# An antibody Fv against photoactive yellow protein

The binder covers a patch of photoactive yellow protein from Bacteroidota formed by a short helix, the loops around it and a neighbouring strand. This surface mixes exposed hydrophobic side chains with polar and charged ones. All structures and outcomes here are computed, and no binding has been measured.

Target sequence: MAKTLNFSEQDAFRVLDDAPEVVLDQADFGIIKMTRKGEVMHYNPYESALAGIAPQDALGKNFFTQIAPCTNNFMVAARFMQEEEPVDETIPYVFTYKMTPTKVTLRLLAPRGEDHVYLLVKKE

Starting Fv: VH: EVKLVESGGGLVKPGGSLKLSCAASGFTVSSSTMSWVRQTPEKRLEWVATITNDLDKIYSLDSVKGRFTFFRDNARNTLYLQMSSLRSEDTAMYFCSRLYAARTYMYWGQGTLVTVSS VL: DVLMTQTPLSLPVGLGDQASISCRSSQSYLDPIISQNLEWYLQKPGQSPKLLIYKIEGPASGVPDRFSGSGSGTDFTLKISRVEAEDLGVYYCFQIYQWTFTFGGGTKLEIK

Here is the predicted structure of the unmutated complex.
Amino acid sequence: MAKTLNFSEQDAFRVLDDAPEVVLDQADFGIIKMTRKGEVMHYNPYESALAGIAPQDALGKNFFTQIAPCTNNFMVAARFMQEEEPVDETIPYVFTYKMTPTKVTLRLLAPRGEDHVYLLVKKE
Amino acid sequence: EVKLVESGGGLVKPGGSLKLSCAASGFTVSSSTMSWVRQTPEKRLEWVATITNDLDKIYSLDSVKGRFTFFRDNARNTLYLQMSSLRSEDTAMYFCSRLYAARTYMYWGQGTLVTVSS
Amino acid sequence: DVLMTQTPLSLPVGLGDQASISCRSSQSYLDPIISQNLEWYLQKPGQSPKLLIYKIEGPASGVPDRFSGSGSGTDFTLKISRVEAEDLGVYYCFQIYQWTFTFGGGTKLEIK
């Protein structure tokens, strides 16, 4: 019973959290699991290929300041760091992959009471 | 009901110091993104600082760096602004504001007046 | 870094008149983050600023229908279809880009 991950999954946080890492690594969109302050806990191969950063080199680094500085702002980083409301938001965005601005769709997943969060990245 | 009360403003000479307080009720300061904004005598609004719920993430106007220190007292649910080396251009009404859930929906206090004059 | 140019700086009106306030952002209209974050605040005499319009067109809770926001890219407009006495004060446009909070210079709406 293999489960294919969907970017638009209704219960995405639970589905991602229950998924084995091999399933995260087979997704056709970027998946970053991190602490609320941006310490990377998982960085899937799809995102790795676009960014040119090996998954093992991303682990333990700060996503907002070291991996993707374009997210170190009020629209992304601040939304993950706040704890006043749960976040499940899909927004248009521009990532810089290998110095090239790229239009993407971001999904920010930060439910109440969890010590980790997900950023999902879908190339347009 | 969200309430913010600024205090600690006053008249001070150039080079002087003041400590401003922002007492909050109806929400928890340590869980919120907070900011300081000042209004000049000409009615211009100037952003001074954004303080995330993690005090290691403080962003401020370049002209106040090294002169203004931001901190909070979680037990009293109060945000502080310690000002030093005050200049005449720091004369303003100082507001603290809450940015609920790191949104731009600022909720403002009533302000406290700082006057820097010889 | 974003600069907000607001015009006019002073807008004398008669009660019941239409009023229009313009705000221009220096940030390129090719930045969809900026174009979605434009807000309008009203500061009535003796009060702190209060949110009037969020996300360009969205009225805040309790804001009357006579207020409308519009715009795209770098050019934004606040309109008041029929000015009432309680609408008098200073209007500010506002944007956040990265960690920088930027206000327009303000428009004082006052009686002729």

Residues are numbered sequentially along each chain, without an antibody numbering scheme. Binder residues are marked heavy-chain or light-chain, and all others belong to the target. Each mutant is made from the best design so far and compared with it.

## 1. Heavy-chain 100, light-chain 98 and 99

This mutant changes heavy-chain tyrosine 100 to threonine (CDR-H3), with light-chain glutamine 98 to glycine and tryptophan 99 to threonine (CDR-L3). The predicted effect is strongly negative. The tyrosine lies against Glu84 and Glu85, while the light-chain pair covers Asn73 and Phe74. All three side chains shrink, and the mutant cannot be placed reliably, so the cause stays open.

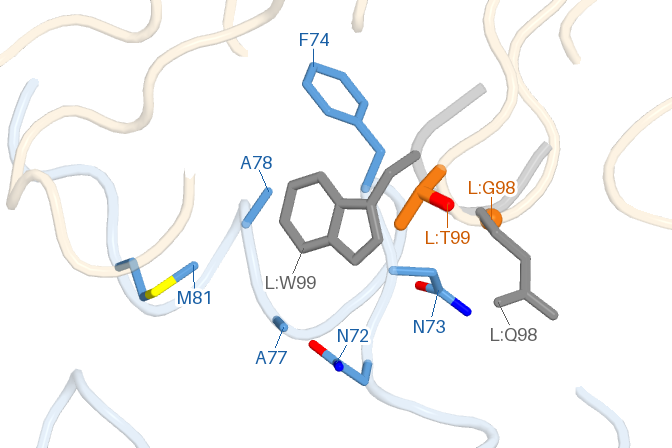
Light-chain Trp99 to threonine and Gln98 to glycine, overlaid on the earlier pose near Asn72, Asn73 and Phe74, with old side chains gray, new ones orange and target residues blue. These views use one predicted model apiece and draw its polar contacts as dashes; only those that persist from model to model count as bonds in the text.

## 2. Heavy-chain 32 and 103, light-chain 37

Heavy-chain serine 32 to glutamate (CDR-H1), heavy-chain arginine 103 to isoleucine (CDR-H3) and light-chain asparagine 37 to glutamine (CDR-L1) are together expected to hurt badly. The serine hydrogen-bonds to Glu84, the arginine forms salt bridges with Glu85 and Glu89, and the asparagine grazes Met75. No dependable pose emerges. Adding an acid and removing a base plausibly both suit this acidic region poorly.

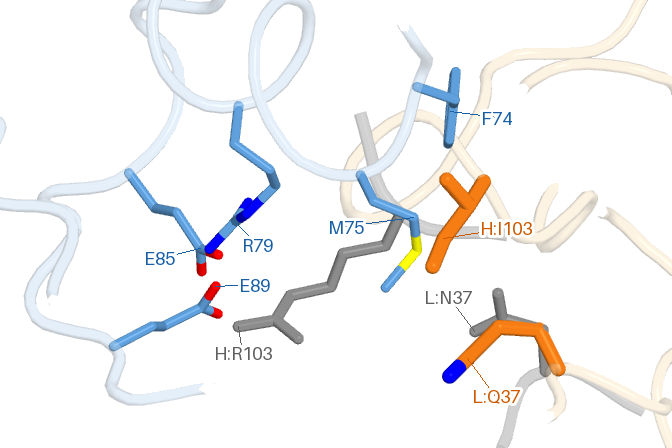
Heavy-chain Arg103 to isoleucine and light-chain Asn37 to glutamine, overlaid on the earlier pose near Met75, Arg79, Glu85 and Glu89.

## 3. Heavy-chain 103, light-chain 33

With heavy-chain arginine 103 to phenylalanine and light-chain isoleucine 33 to arginine (CDR-L1), the predicted effect is sharply negative. Phenylalanine avoids a like-charge encounter with Arg79 but cannot form salt bridges. The new arginine brings charge to a hydrophobic contact with Met75 and Tyr93. Either could explain why the docking becomes uncertain.

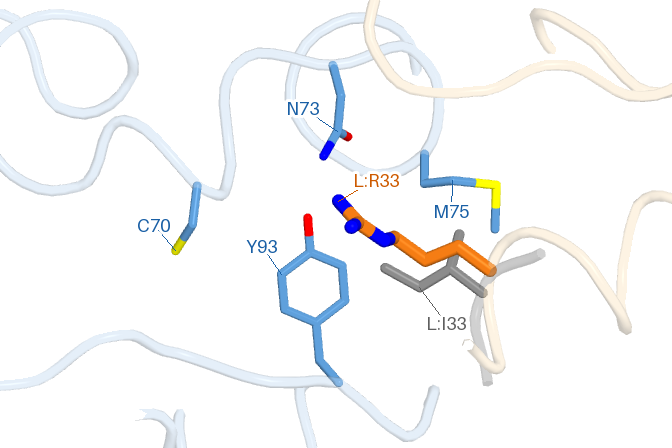
Light-chain Ile33 to arginine, overlaid on the earlier pose near Met75 and Tyr93.

## 4. Heavy-chain 57, light-chain 99

Heavy-chain lysine 57 to isoleucine (CDR-H2) and light-chain tryptophan 99 to threonine are expected to help, and both carry forward. The lysine rests on Met81, whereas isoleucine finds no consistent partner. The tryptophan covers Asn72, Asn73, Phe74 and Ala78 and hydrogen-bonds to the Asn72 backbone, while threonine retains only Asn73. These losses do not explain the gain, but the large ring is evidently dispensable here.

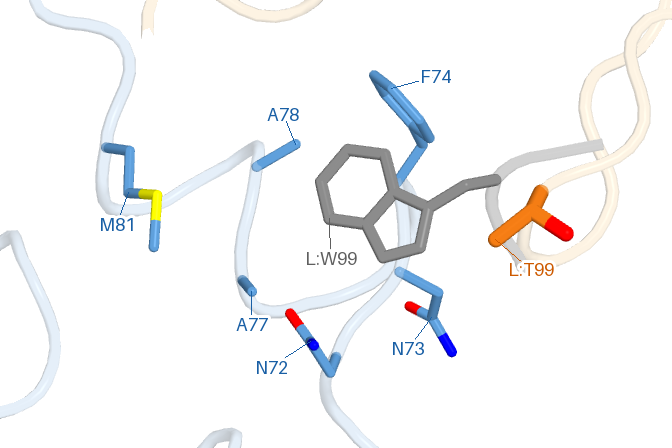
Light-chain Trp99 to threonine beside Asn72, Asn73, Phe74 and Ala78.

## 5. Heavy-chain 54 and 98

The heavy-chain replacements are aspartate 54 to tyrosine (CDR-H2) and arginine 98 to asparagine (CDR-H3). Their predicted effect is heavily negative. The aspartate has no regular contact at this stage, but the arginine forms a salt bridge with Glu84, which short, neutral asparagine cannot reproduce. That is the likelier cause, though no trustworthy pose is available to check.

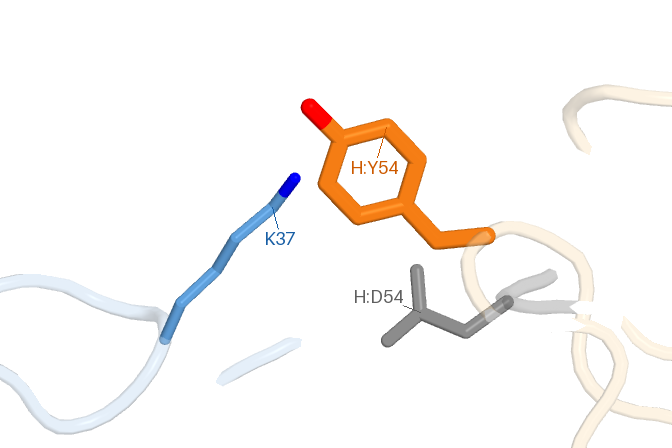
Heavy-chain Asp54 to tyrosine, overlaid on the earlier pose near Lys37.

## 6. Heavy-chain 100, light-chain 36

Pairing heavy-chain tyrosine 100 to proline with light-chain glutamine 36 to asparagine (CDR-L1) is expected to hurt greatly. The tyrosine lies against Glu84 and Glu85 and now hydrogen-bonds to the Glu84 backbone, while the glutamine touches Pro92. Proline can donate no hydrogen bond and constrains the loop, which may be why the mutant finds no settled position.

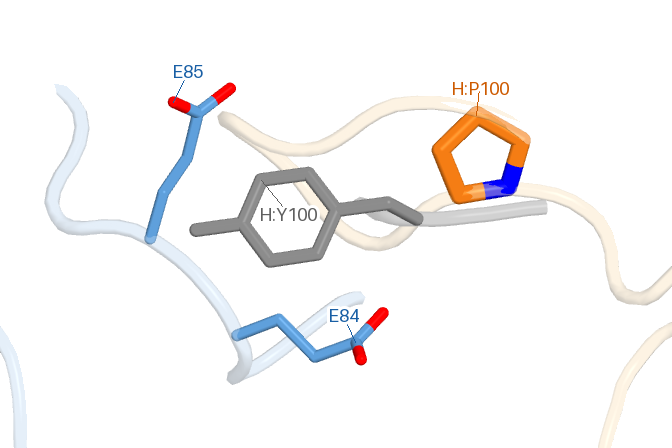
Heavy-chain Tyr100 to proline, overlaid on the earlier pose near Glu84 and Glu85.

## 7. Heavy-chain 99 and 103

For heavy-chain leucine 99 to asparagine and arginine 103 to phenylalanine, both in CDR-H3, the predicted effect is severely negative. The leucine only brushes Glu84, whereas the arginine lies along Arg79 and pairs with Glu89. The new pose is unreliable, but the missing charge pair is the more obvious suspect.

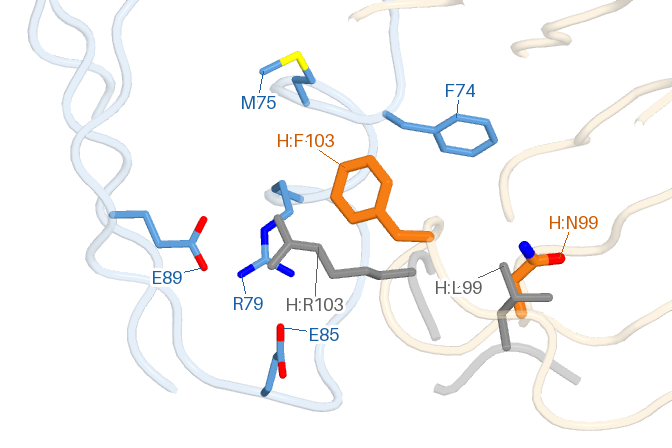
Heavy-chain Arg103 to phenylalanine and Leu99 to asparagine near Phe74, Arg79, Glu85 and Glu89.

## 8. Heavy-chain 100 and 103, light-chain 36

Heavy-chain tyrosine 100 to threonine, heavy-chain arginine 103 to phenylalanine and light-chain glutamine 36 to asparagine are expected to hurt substantially. They alter the residues facing Glu84, Glu89 and Pro92, respectively, and the docking is left in doubt. CDR-H3 probably loses both its reach and its charge pairing along the glutamates.

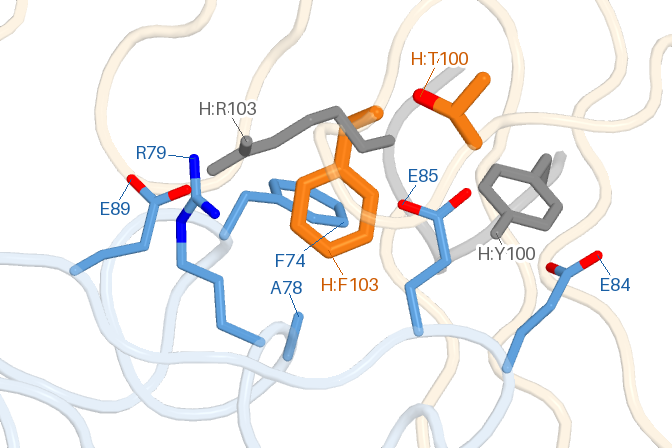
Heavy-chain Arg103 to phenylalanine and Tyr100 to threonine near Arg79, Glu84, Glu85 and Glu89.

## 9. Heavy-chain 99 and 100

Changing heavy-chain leucine 99 to arginine and tyrosine 100 to leucine has a strongly negative predicted effect. Arginine might seem suited to nearby Glu84, yet no credible complex forms. Leucine keeps some of tyrosine's bulk without its flat ring or hydroxyl, so hydrophobic size alone may be insufficient against Glu84 and Glu85.

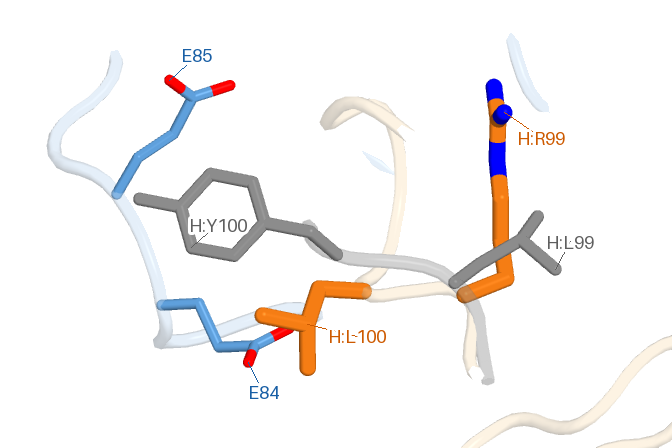
Heavy-chain Tyr100 to leucine and Leu99 to arginine, overlaid on the earlier pose near Glu84 and Glu85.

## 10. Heavy-chain 100, light-chain 97

This mutant combines heavy-chain tyrosine 100 to alanine with light-chain tyrosine 97 to histidine (CDR-L3), and is expected to hurt a great deal. Alanine strips away the ring facing Glu84 and Glu85. Histidine offers Met75 a smaller, more polar ring than before. With the pose unresolved, both remain possible causes.

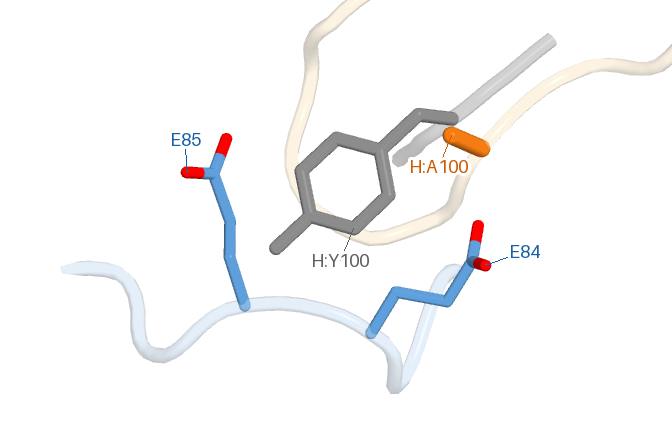
Heavy-chain Tyr100 to alanine, overlaid on the earlier pose near Glu84 and Glu85.

## 11. Heavy-chain 98, light-chain 33 and 55

Heavy-chain arginine 98 to asparagine accompanies light-chain isoleucine 33 to tyrosine and lysine 55 to asparagine (CDR-L2). The predicted effect is markedly negative. The arginine and lysine form salt bridges with Glu84 and Glu85, respectively, and the isoleucine sits against Pro92 and Tyr93. The mutant has no clear placement, plausibly because two complementary charges vanish, although the bulkier tyrosine could also interfere.

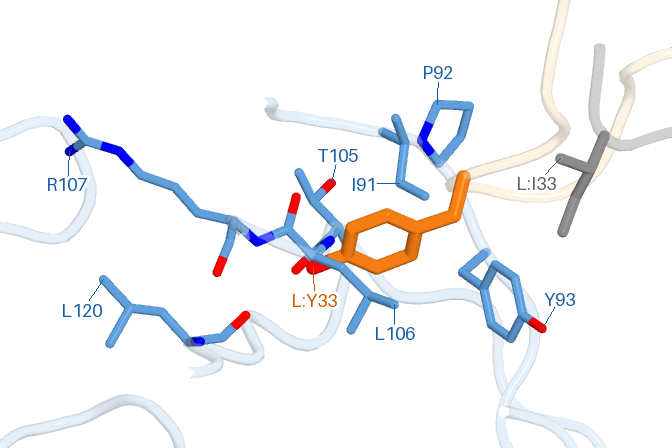
Light-chain Ile33 to tyrosine, overlaid on the earlier pose near Ile91, Pro92 and Tyr93.

## 12. Heavy-chain 55, light-chain 101

The predicted effect of heavy-chain leucine 55 to glycine (CDR-H2) with light-chain phenylalanine 101 to methionine (CDR-L3) is positive, and both are kept. Heavy-chain position 55 has no lasting contact before or after, and methionine inherits the contact with Phe74. Heavy-chain Trp47, in the framework, now reaches Phe74 too, while heavy-chain Thr52 and Asn53 engage Met81. Flexible methionine or glycine may allow a closer fit, despite heavy-chain Tyr100 losing its hydrogen bond.

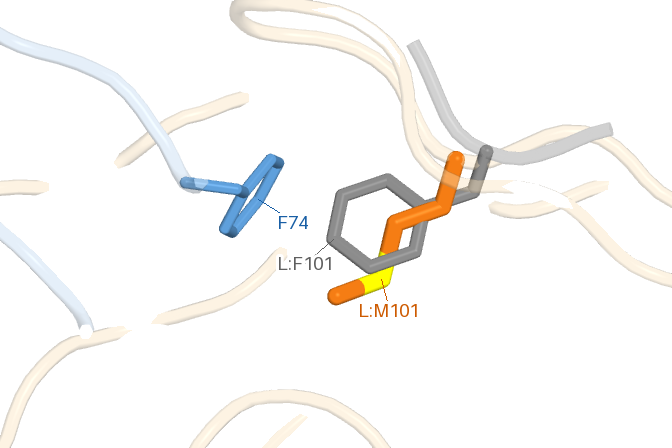
Light-chain Phe101 to methionine beside Phe74.

## 13. Heavy-chain 99, 102 and 103

Within heavy-chain CDR-H3, leucine 99 to aspartate, alanine 102 to glycine and arginine 103 to phenylalanine are expected to hurt considerably. Aspartate loses the leucine's faint contact with Glu84, a residue it would tend to repel. Glycine gives up the alanine's packing against Ala78 and Gln82, and the Glu89 salt bridge disappears. Both glycine and phenylalanine merely skim Arg79, suggesting a loosened loop.

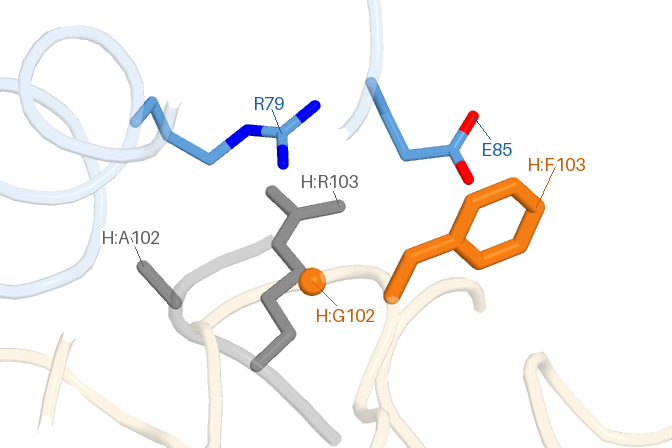
Heavy-chain Arg103 to phenylalanine and Ala102 to glycine near Arg79 and Glu85, with the old binder overlaid on the new pose.

## 14. Heavy-chain 31, 53 and 99

Three heavy-chain replacements, serine 31 to lysine (CDR-H1), asparagine 53 to alanine (CDR-H2) and leucine 99 to asparagine, are expected to help. This mutant becomes the best design so far. Position 31 remains without a stable contact, alanine loses the hydrogen bond to the Met81 backbone, and position 99 still just grazes Glu84. The benefit may be indirect: heavy-chain Thr52 gains Ala78, and heavy-chain Tyr100 recovers its bond to the Glu84 backbone. Asparagine's tolerance here strengthens the case against losing the arginine in mutant 7.

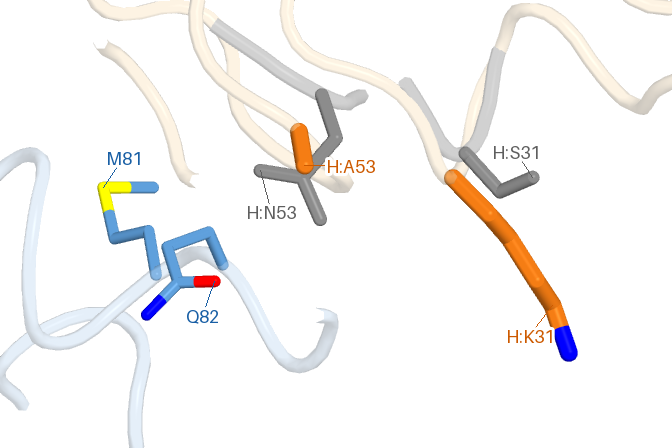
Heavy-chain Asn53 to alanine and Ser31 to lysine near Met81 and Gln82.

## 15. Heavy-chain 100 and 103, light-chain 98

Heavy-chain tyrosine 100 to threonine and arginine 103 to phenylalanine, with light-chain glutamine 98 to glycine, have a strongly negative predicted effect. The binder shifts, threonine loses Glu84, and phenylalanine settles against Phe74, Ala78 and Arg79 without the Glu89 salt bridge. Glycine keeps the backbone hydrogen bond with Phe74 but drops the bond to Asn73. The new packing apparently cannot repay these polar losses.

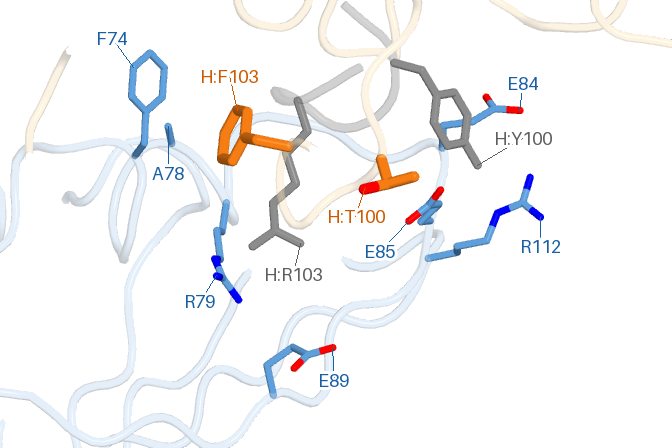
Heavy-chain Arg103 to phenylalanine and Tyr100 to threonine near Phe74, Arg79, Glu84 and Glu89.

## 16. Heavy-chain 54 and 103, light-chain 34

Heavy-chain aspartate 54 to isoleucine and arginine 103 to phenylalanine, plus light-chain isoleucine 34 to glycine (CDR-L1), are expected to hurt. The new isoleucine trades a backbone hydrogen bond to Lys37 for one to Met81 and packs broadly from Arg36 to Glu83. Light-chain position 34 holds no contact in either form. The Glu89 salt bridge goes, as does heavy-chain Ala101's bond to Arg79, probably outweighing the added packing.

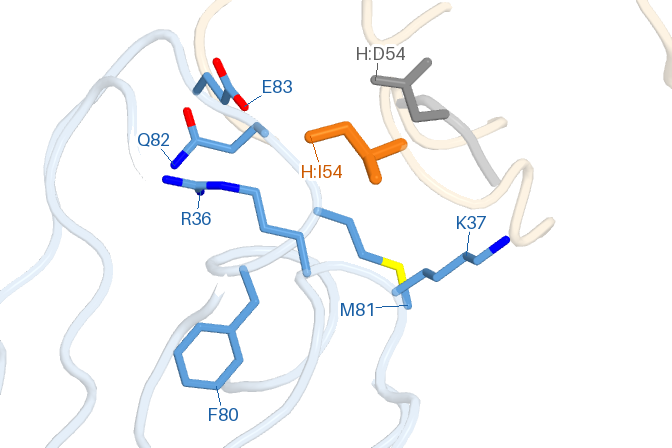
Heavy-chain Asp54 to isoleucine among Arg36, Lys37, Met81, Gln82 and Glu83.

## 17. Heavy-chain 103, light-chain 33

Heavy-chain arginine 103 to phenylalanine and light-chain isoleucine 33 to arginine return on the newer background, with a sharply negative predicted effect. Phenylalanine contacts Phe74, Ala78, Arg79 and Gln82 but abandons Glu89. The new arginine exchanges Met75 and Ile91 for Pro92 and a salt bridge with Glu124. Heavy-chain Tyr100 and Ala101 both lose hydrogen bonds to Glu84, suggesting that CDR-H3 is unseated.

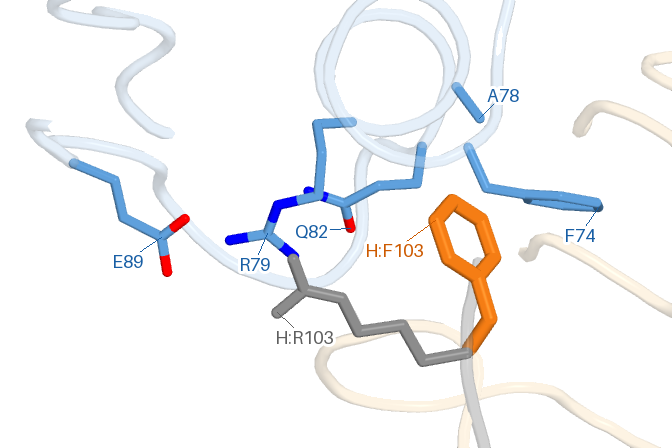
Heavy-chain Arg103 to phenylalanine near Phe74, Ala78, Arg79, Gln82 and Glu89.

## What the target wants

Mutant 14, which includes the replacements from mutants 4 and 12, is the best overall. It is predicted to be far better than the start, with a confidently modelled interface.

Final Fv: VH: EVKLVESGGGLVKPGGSLKLSCAASGFTVSKSTMSWVRQTPEKRLEWVATITADGDIIYSLDSVKGRFTFFRDNARNTLYLQMSSLRSEDTAMYFCSRNYAARTYMYWGQGTLVTVSS VL: DVLMTQTPLSLPVGLGDQASISCRSSQSYLDPIISQNLEWYLQKPGQSPKLLIYKIEGPASGVPDRFSGSGSGTDFTLKISRVEAEDLGVYYCFQIYQTTMTFGGGTKLEIK

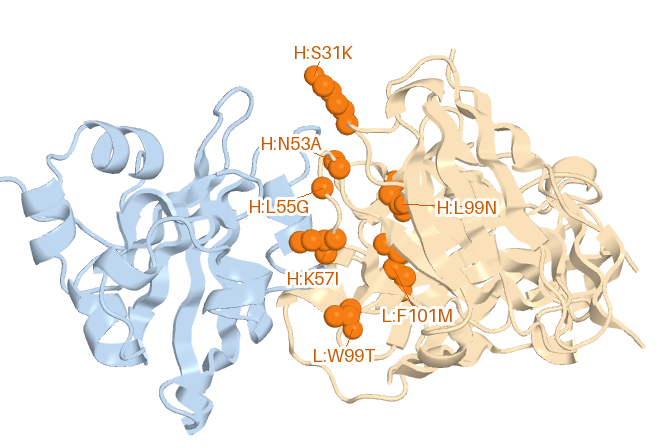
The final complex, with the target pale blue, the binder pale orange and side chains that differ from the start as orange spheres.

The predictions favor a CDR-H3 matched to the target's glutamates: heavy-chain Arg98 pairing with Glu84, Tyr100 packing against it and bonding to its backbone, and Arg103 pairing with Glu89 despite nearby Arg79. Every mutant altering one of these three fares worse, although none changes it alone. Small heavy-chain Ala101 and Ala102 lie close to the target, the former bonding through its backbone to Arg79 and Glu84.

Around Phe74, the models favor a largely hydrophobic enclosure of heavy-chain Trp47, Thr50 and Tyr59 with light-chain Ile96 and Met101. Light-chain Ile33 covers Met75 and Ile91, while heavy-chain Thr52 and Ile57 cover Met81 in the final model. Asn72 and Asn73 take polar partners, heavy-chain Tyr59 and light-chain Gln98, and threonine suffices at light-chain position 99.

The predictions disfavor adding acids near Glu84, putting arginine or tyrosine at light-chain position 33, and trading CDR-H3's salt bridges and hydrogen bonds for extra hydrophobic packing.